# Substitutions in an antibody Fv against a Streptomyces peptidase inhibitor

The target is a peptidase inhibitor from Streptomyces: MARHRLTLAALGAALAVGSALSTGSGTAAAAPAGVQAAWDGCDVGDICVYTGANGTGSVCAWDGDDPDWTSGNIRCSWAESKNVVSIWNRGTGGAGTLRHVKFYKKANYQDYYGCAAQGFKGNTGPDAGSSLRSHKWVTSC

The starting Fv, with VH and VL each numbered sequentially: VH: QVQLVQSGAEVKKPGASVKVSCKASGYTFTRYVMHWVRQAPGQGLEWMGEISAENGGTNYNEKFKSRVTMTRDTSTSTVYMELSSLRSEDTAVYYCARIGPHGPTLLWGQGTTVTVSS VL: DIQMTQSPSSLSASVGDRVTITCRASQGIDDYLAWYQQKPGKAPKLLIYSAKRLQTGVPSRFSGSGSGTDFTFTISSLQPEDIATYYCQQLLSLPWTFGQGTKLEIK

Predicted complex (target, then binder):
Amino acid sequence: MARHRLTLAALGAALAVGSALSTGSGTAAAAPAGVQAAWDGCDVGDICVYTGANGTGSVCAWDGDDPDWTSGNIRCSWAESKNVVSIWNRGTGGAGTLRHVKFYKKANYQDYYGCAAQGFKGNTGPDAGSSLRSHKWVTSC
Amino acid sequence: QVQLVQSGAEVKKPGASVKVSCKASGYTFTRYVMHWVRQAPGQGLEWMGEISAENGGTNYNEKFKSRVTMTRDTSTSTVYMELSSLRSEDTAVYYCARIGPHGPTLLWGQGTTVTVSS
Amino acid sequence: DIQMTQSPSSLSASVGDRVTITCRASQGIDDYLAWYQQKPGKAPKLLIYSAKRLQTGVPSRFSGSGSGTDFTFTISSLQPEDIATYYCQQLLSLPWTFGQGTKLEIK
Repeated sequence: MARHRLTLAALGAALAVGSALSTGSGTAAAAPAGVQAAWDGCDVGDICVYTGANGTGSVCAWDGDDPDWTSGNIRCSWAESKNVVSIWNRGTGGAGTLRHVKFYKKANYQDYYGCAAQGFKGNTGPDAGSSLRSHKWVTSC
Repeated sequence: QVQLVQSGAEVKKPGASVKVSCKASGYTFTRYVMHWVRQAPGQGLEWMGEISAENGGTNYNEKFKSRVTMTRDTSTSTVYMELSSLRSEDTAVYYCARIGPHGPTLLWGQGTTVTVSS
Repeated sequence: DIQMTQSPSSLSASVGDRVTITCRASQGIDDYLAWYQQKPGKAPKLLIYSAKRLQTGVPSRFSGSGSGTDFTFTISSLQPEDIATYYCQQLLSLPWTFGQGTKLEIK
């Protein structure tokens, strides 16, 4: 657990991910290079959230806590307009350390939503995702 | 400025104990885990264990588990590593290290040289 | 415990050369792999994490690749200031383990 990382995913990673090589003329069967792979943009040690199922869509990623996804040094550019649909917790700490993540629907850790245990990689559930605003690393769910 | 400042060099006899301190500044101490890594002269890096600054919980490398104790003092933002029953092969530089807030940056203390000689 | 084996143990190269160091894990670690640089008398410095992600402030001549058990660290054009020992580290499971190191010298 031990790793918390601040990522400027809203500024760089999410915007750069959609770089598909367009083969405008003359292309036949070749698949476009640069198609975004599922779960892209989530580094070891991060907590990552996606707008699409199974790690698709836009991503925001952090290695630390964020009391407000819409402000501060890290801004999740889509947090005000899109739901979180999938999550990957890549925390690396051992038992008893800050390795799980709690999510909240409001800034400053208000309106608890749920907890992603270390290693969780999956969808937020059957309710088409949720609008989230803050998260905090914790020792237990 | 984020810093990890360790205590000074130590010379010990075999069988003694050493306690190395690592004082953190420039960040929220309780929100991070501190690691200890050692390096014998001319040798590689060896992970000794970790301590959560929040609750004092530890995970030790089995190699050291019977001889190492890590503690922290939240009032001084300081982590301690104590190694007992010292042997000549414990001669090494001992580093504290923290995972950085801007990614998996491992911030390192300056190192503490411990020399064990008869 | 997961063993990390680096190759070579030491390496001499000229300024401008492409340098490659490899690291092998005794079992799969996905991309839970970091590379460090240590200059004489200094603490290690993180260069690459997640096997291939360049740490902020690290020159673009450094790169990493691989997944699973086999990993490669590359300096595309060796510079005089790159004299150091380089280490890989797995971060998948405790205890965290390091490769034995590769000492890089300039001819």

All structures and binding outcomes described here are computational predictions, not measurements.

## The VL framework and the VH loops

The first design is VH T30V + VL Y49L. VH T30 grazes target L98, and the framework residue VL Y49 rests against target D43. The pair is predicted to improve binding and becomes the parent. VH V30 remains marginal, but the pose shifts: VL L49 lies against target V44, and VL S50 trades packing on that valine for a hydrogen bond to target D43. Better matching of nonpolar and polar partners may explain the gain, although neither substitution is tested alone.

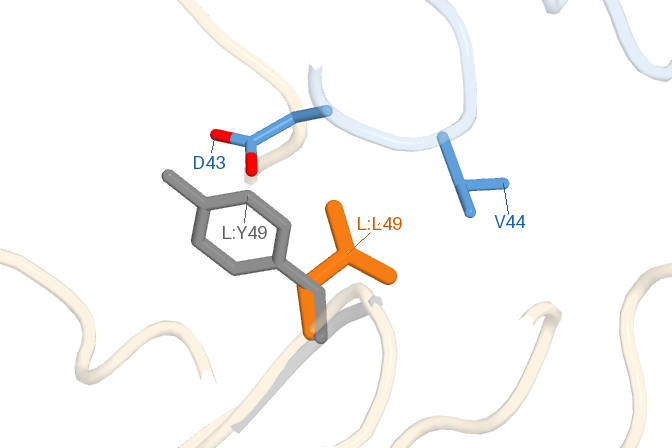
VL Y49L near target D43 and V44, with the old binder overlaid on the new pose (old side chain gray, new orange, target blue). These views use one predicted model apiece and draw its polar contacts as dashes; the text follows the consensus of the predictions, so the two can differ.

In VH E54I + VH N59S, the outgoing glutamate contacts target L98, while the asparagine lies against target G94 and hydrogen-bonds to the backbone of A95. Computed binding goes down, and the parent stays. In an altered pose, VH I54 still meets the leucine, but VH S59 only brushes target A95, suggesting that serine is too short to keep the bond.

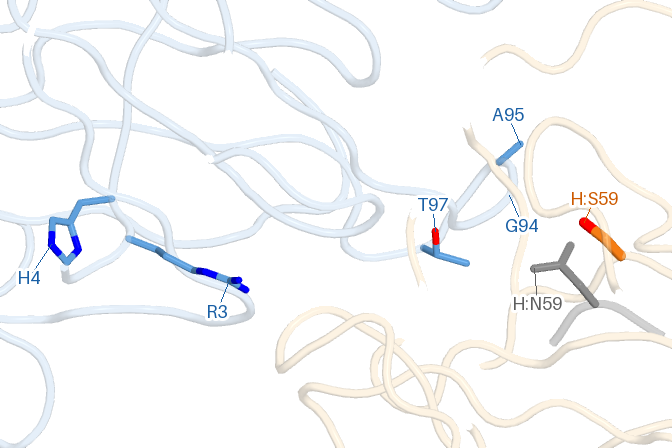
VH N59S with target G94, A95 and T97.

VH G57A + VH G103S replaces two glycines, the first without a stable target contact and the second just reaching target D63. The result is a predicted gain, and both substitutions are carried forward. As the Fv moves, VH A57 settles against target G96, VH S103 has no lasting partner, and VL R53 approaches the like-charged target R5. The added methyl contact or reduced loop flexibility could be responsible.

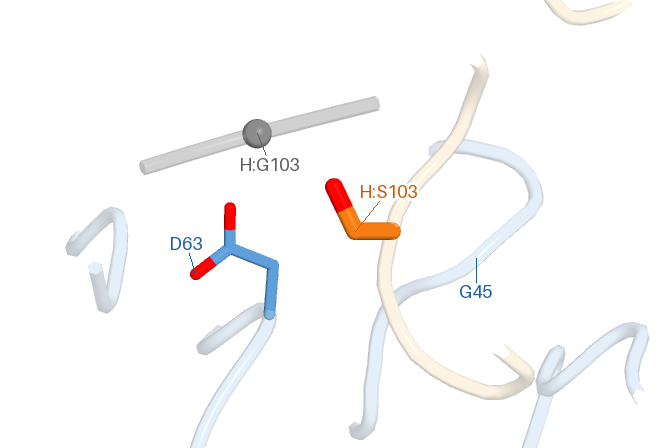
VH G103S near target G45 and D63, with the old binder overlaid on the new pose.

## CDR-H1 and the VL loops

VH Y32F + VL S50G removes two hydroxyl groups. In the parent, VH Y32 hydrogen-bonds to the target backbone at M1, and VL S50 does so at V44. The design is computed to be unfavorable and is set aside. The pose changes, VH F32 has no steady partner, and VL G50 only skims target V44. Losing either hydrogen bond could account for the decline.

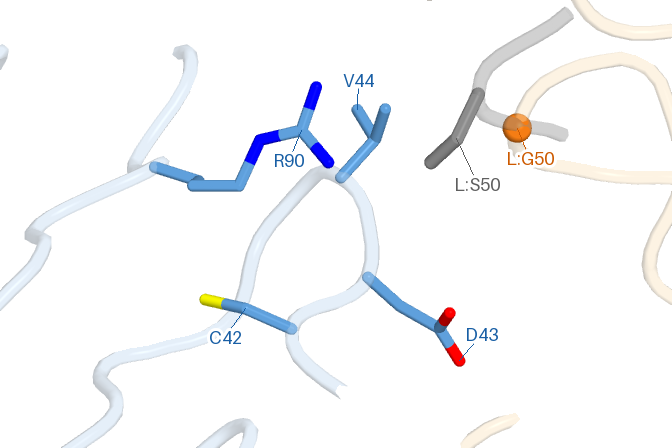
VL S50G beside target C42, D43, V44 and R90.

The next design is VH R31Y + VL L94V. VH R31 forms a salt bridge with target D65, lies against L98 and K136, and hydrogen-bonds to the W137 backbone; VL L94 hardly reaches target G94. Computed binding falls steeply, so the parent is retained. VH Y31 keeps only packing against target D65. The shifted pose adds contacts from VL V94, VH Y32 and VL Y32 to target G94, G64 and T92, respectively, but these probably cannot replace the charge and reach of arginine.

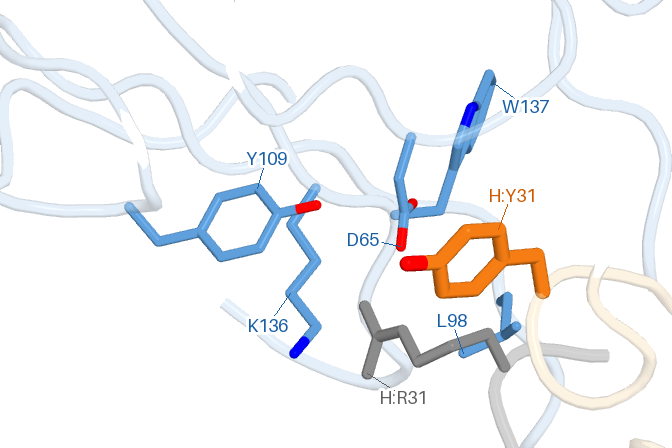
VH R31Y among target D65, L98, K136 and W137.

VL D31F + VL L91H changes an aspartate salt-bridged to target R90 and a leucine lightly touching target V44 and T92. A large predicted loss follows, and neither is kept. The pose is too uncertain for new contacts to be assigned. Phenylalanine cannot form the salt bridge, which is a plausible cause, though the histidine may contribute.

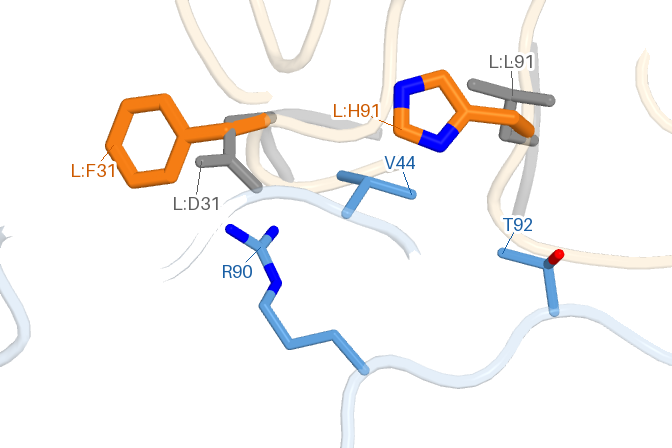
VL D31F + VL L91H overlaid on the parent pose, near target V44, R90 and T92.

## Around the target loop from R90 to L98

In VH N59F + VL Y32W, the original asparagine holds target G94 and A95, and the tyrosine sits against target V44 and R90. This combination is predicted to impair binding and is dropped. VL W32 retains both partners in a shifted pose, and VH P101 gains contact with target D63, but VH F59 disengages. As with serine at VH 59, the missing backbone hydrogen bond is a likely cost.

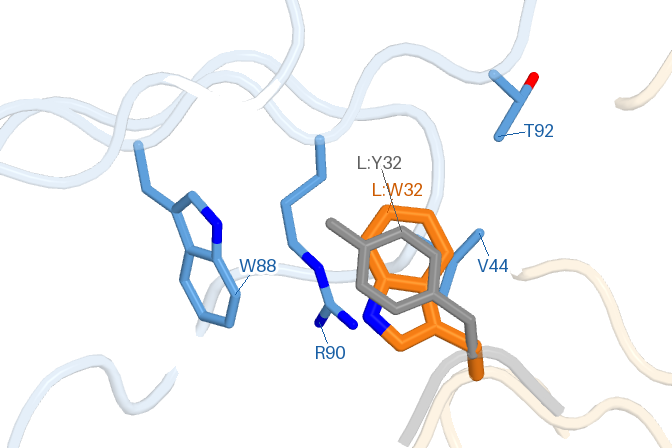
VL Y32W with target V44, W88, R90 and T92.

VH V33A + VH A53P alters a valine that contacts target T97 and an alanine with no regular partner. Computed binding goes up, making this the new parent. Neither new residue steadily touches the target, so direct contacts do not explain the gain. The pose shifts and VL R53 no longer lies near target R5, which may relieve repulsion; proline might also stiffen CDR-H2.

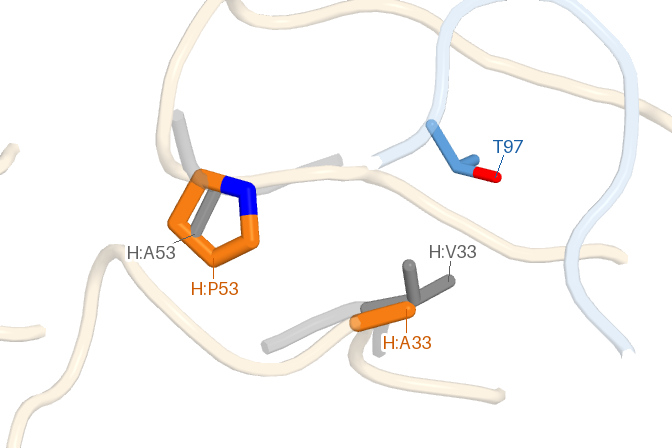
VH V33A + VH A53P with target T97.

VH G100S + VL Y32K replaces a glycine without stable contacts and the tyrosine lying on target V44 and R90. The design is computed to be strongly unfavorable and is discarded. No reliable pose emerges. Lysine would remove the aromatic surface and put a positive charge near target R90, although serine could also disturb CDR-H3.

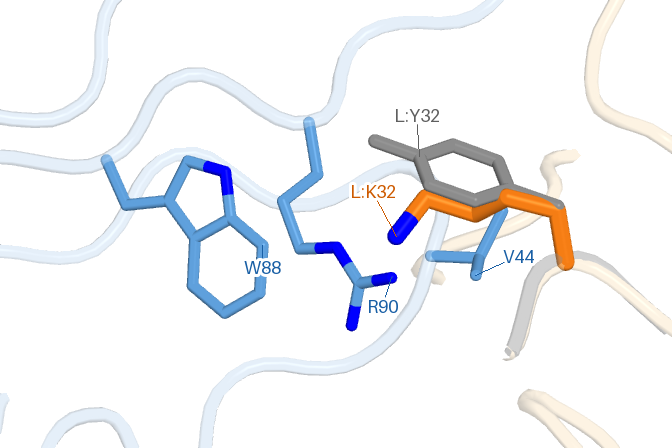
VL Y32K overlaid on the parent pose, beside target V44, W88 and R90.

With VH A57V + VH R98Q, the affected residues are the alanine against target G96 and an arginine lacking any persistent target contact. Predicted binding is essentially unchanged, and the parent stands. VH V57 keeps the same partner and VH Q98 finds none, so the extra bulk at VH 57 appears tolerated.

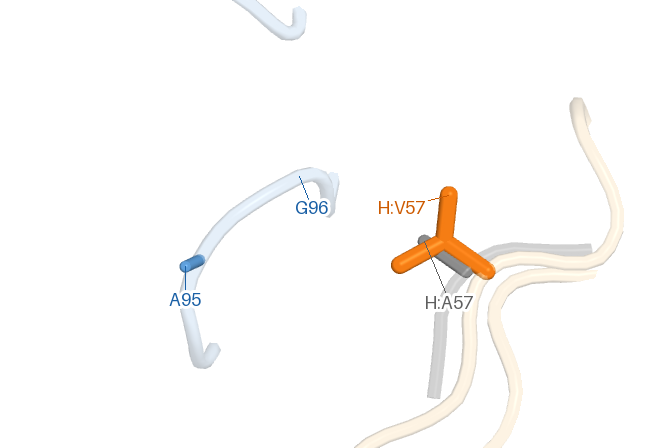
VH A57V next to target A95 and G96.

## The target D43 region and neighboring loops

VL S50N + VL R53S changes two partners of target D43. The serine hydrogen-bonds to it and to the target V44 backbone, while the arginine packs against it and forms a salt bridge. Computed binding holds about level, and the parent is unchanged. VL S53 loses the salt bridge, but VL N50 keeps both hydrogen bonds. New packing, by VL N50 and VL L49 on target D43 and by VL L91 on target V44, may compensate.

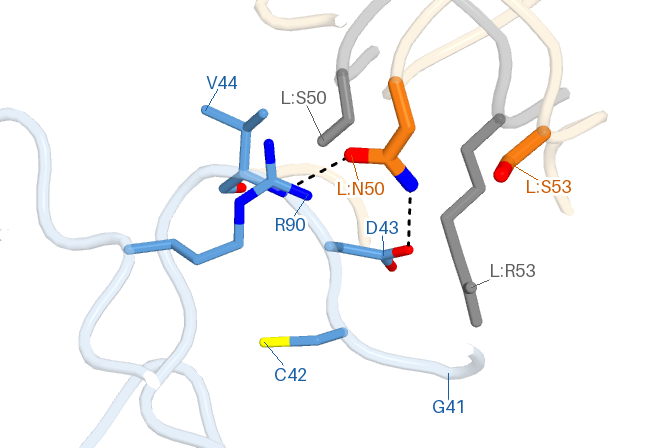
VL S50N + VL R53S around target G41, C42, D43 and V44.

In VH P101N + VL L91N, both original residues graze target V44, and the leucine also brushes target T92. The outcome is a predicted loss, and the pair is not adopted. Contacts remain faint, with VH N101 near target T92 and VL N91 keeping the leucine's neighbors, so they explain little. Polar amides may be poorly suited to the valine's surroundings.

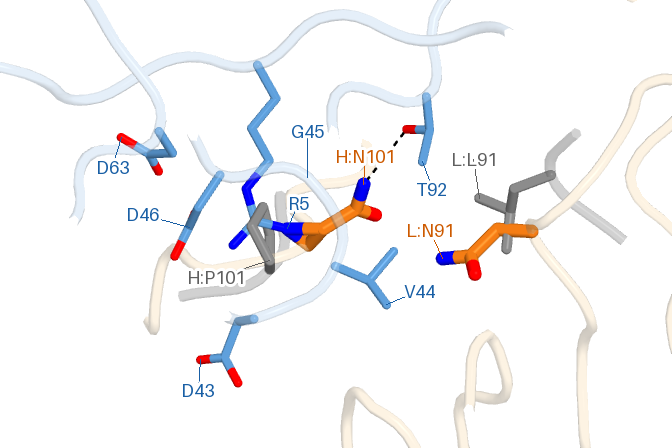
VH P101N + VL L91N near target D43, V44, D63 and T92.

VH Y32N + VL R53Y exchanges a tyrosine now resting on target G64 and the arginine paired with target D43. Computed binding drops sharply, leaving the parent in place. VL Y53 hydrogen-bonds to target D40 and, along with VL L49, contacts target D43, but the salt bridge is gone. VH N32 disengages, and VH H102 loses target D63. Weakening contacts on both chains at once may explain the size of the loss.

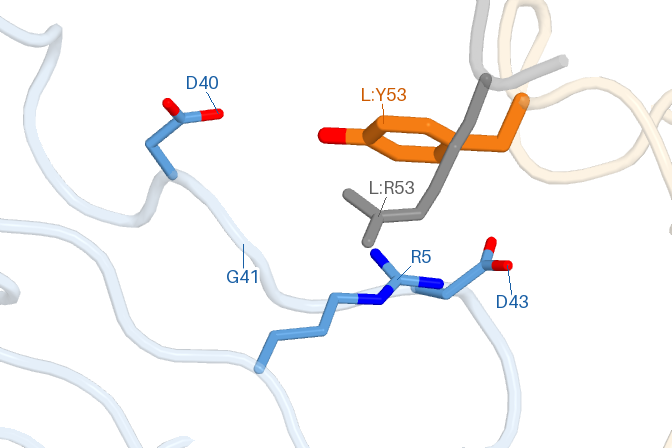
VL R53Y among target R5, D40, G41 and D43.

VH A57L + VL R53Y replaces the same salt-bridging arginine together with the alanine on target G96. It is predicted to impair binding severely and is not retained. The complex cannot be modelled with confidence. Tyrosine at VL 53 is a suspect in both designs, and since serine there is tolerated alongside VL N50, bulk may matter as well as charge. Leucine could also crowd target G96.

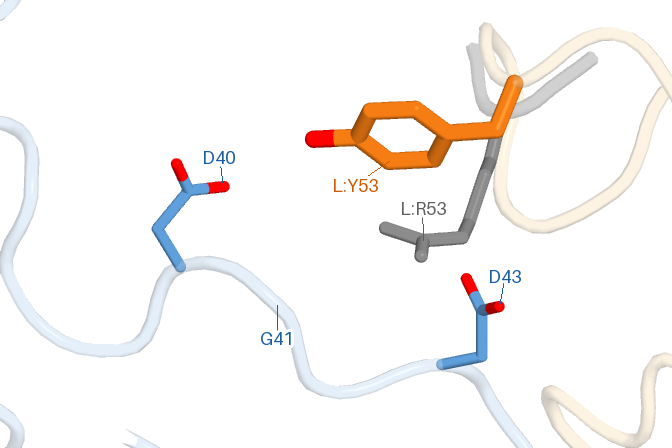
VL R53Y overlaid on the parent pose, near target D40, G41 and D43.

In VH Y32N + VH S52Y, the parent residues contact target G64 and T97, respectively. Computed binding declines, and the parent remains. VH Y52 spreads across target T97, L98 and T139, but VH E54 loses that leucine and VH N32 again has no stable partner. The broader packing apparently does not offset these losses.

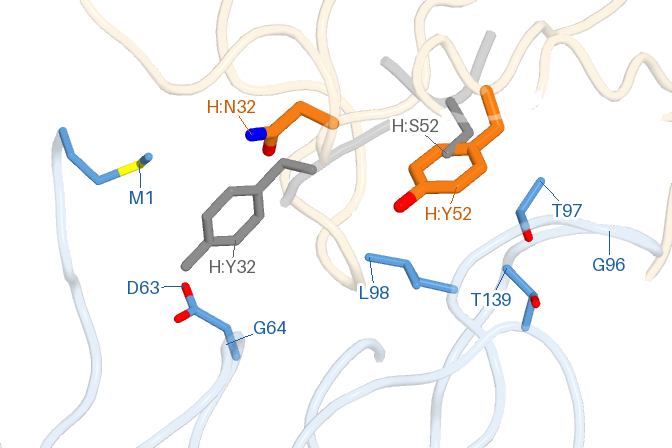
VH Y32N + VH S52Y with target G64, T97, L98 and T139.

## The interface as a whole

The best design carries VH T30V + VH V33A + VH A53P + VH G57A + VH G103S + VL Y49L, a large predicted gain over the start.

Its sequence is: VH: QVQLVQSGAEVKKPGASVKVSCKASGYTFVRYAMHWVRQAPGQGLEWMGEISPENGATNYNEKFKSRVTMTRDTSTSTVYMELSSLRSEDTAVYYCARIGPHSPTLLWGQGTTVTVSS VL: DIQMTQSPSSLSASVGDRVTITCRASQGIDDYLAWYQQKPGKAPKLLILSAKRLQTGVPSRFSGSGSGTDFTFTISSLQPEDIATYYCQQLLSLPWTFGQGTKLEIK

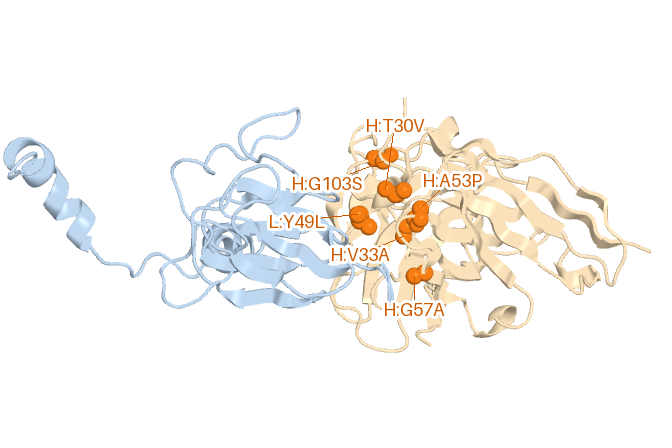
The final complex, with the target pale blue, the binder pale orange and side chains that differ from the start as orange spheres.

The predictions favor three charge pairs: VH R31 with target D65, VL D31 with target R90, and VL R53 with target D43, although the last appears dispensable alongside VL N50. They also favor aromatic side chains at VL 32, against target V44 and R90, and at VH 32, against target G64. A small hydrogen-bonding residue suits VL 50. Polar VH E50, N59 and N55 hold the target backbone at G94, A95 and G96, while VH S52, E54 and H102 contact target T97, L98 and D63, and alanine or valine fits at VH 57.

Because the substitutions come in pairs, these individual preferences are inferences. Predicted gains accompany modest changes around the main polar contacts. The predictions disfavor replacing salt-bridging residues with aromatics, giving up hydrogen bonds to the target backbone, and placing a positive charge beside target R90.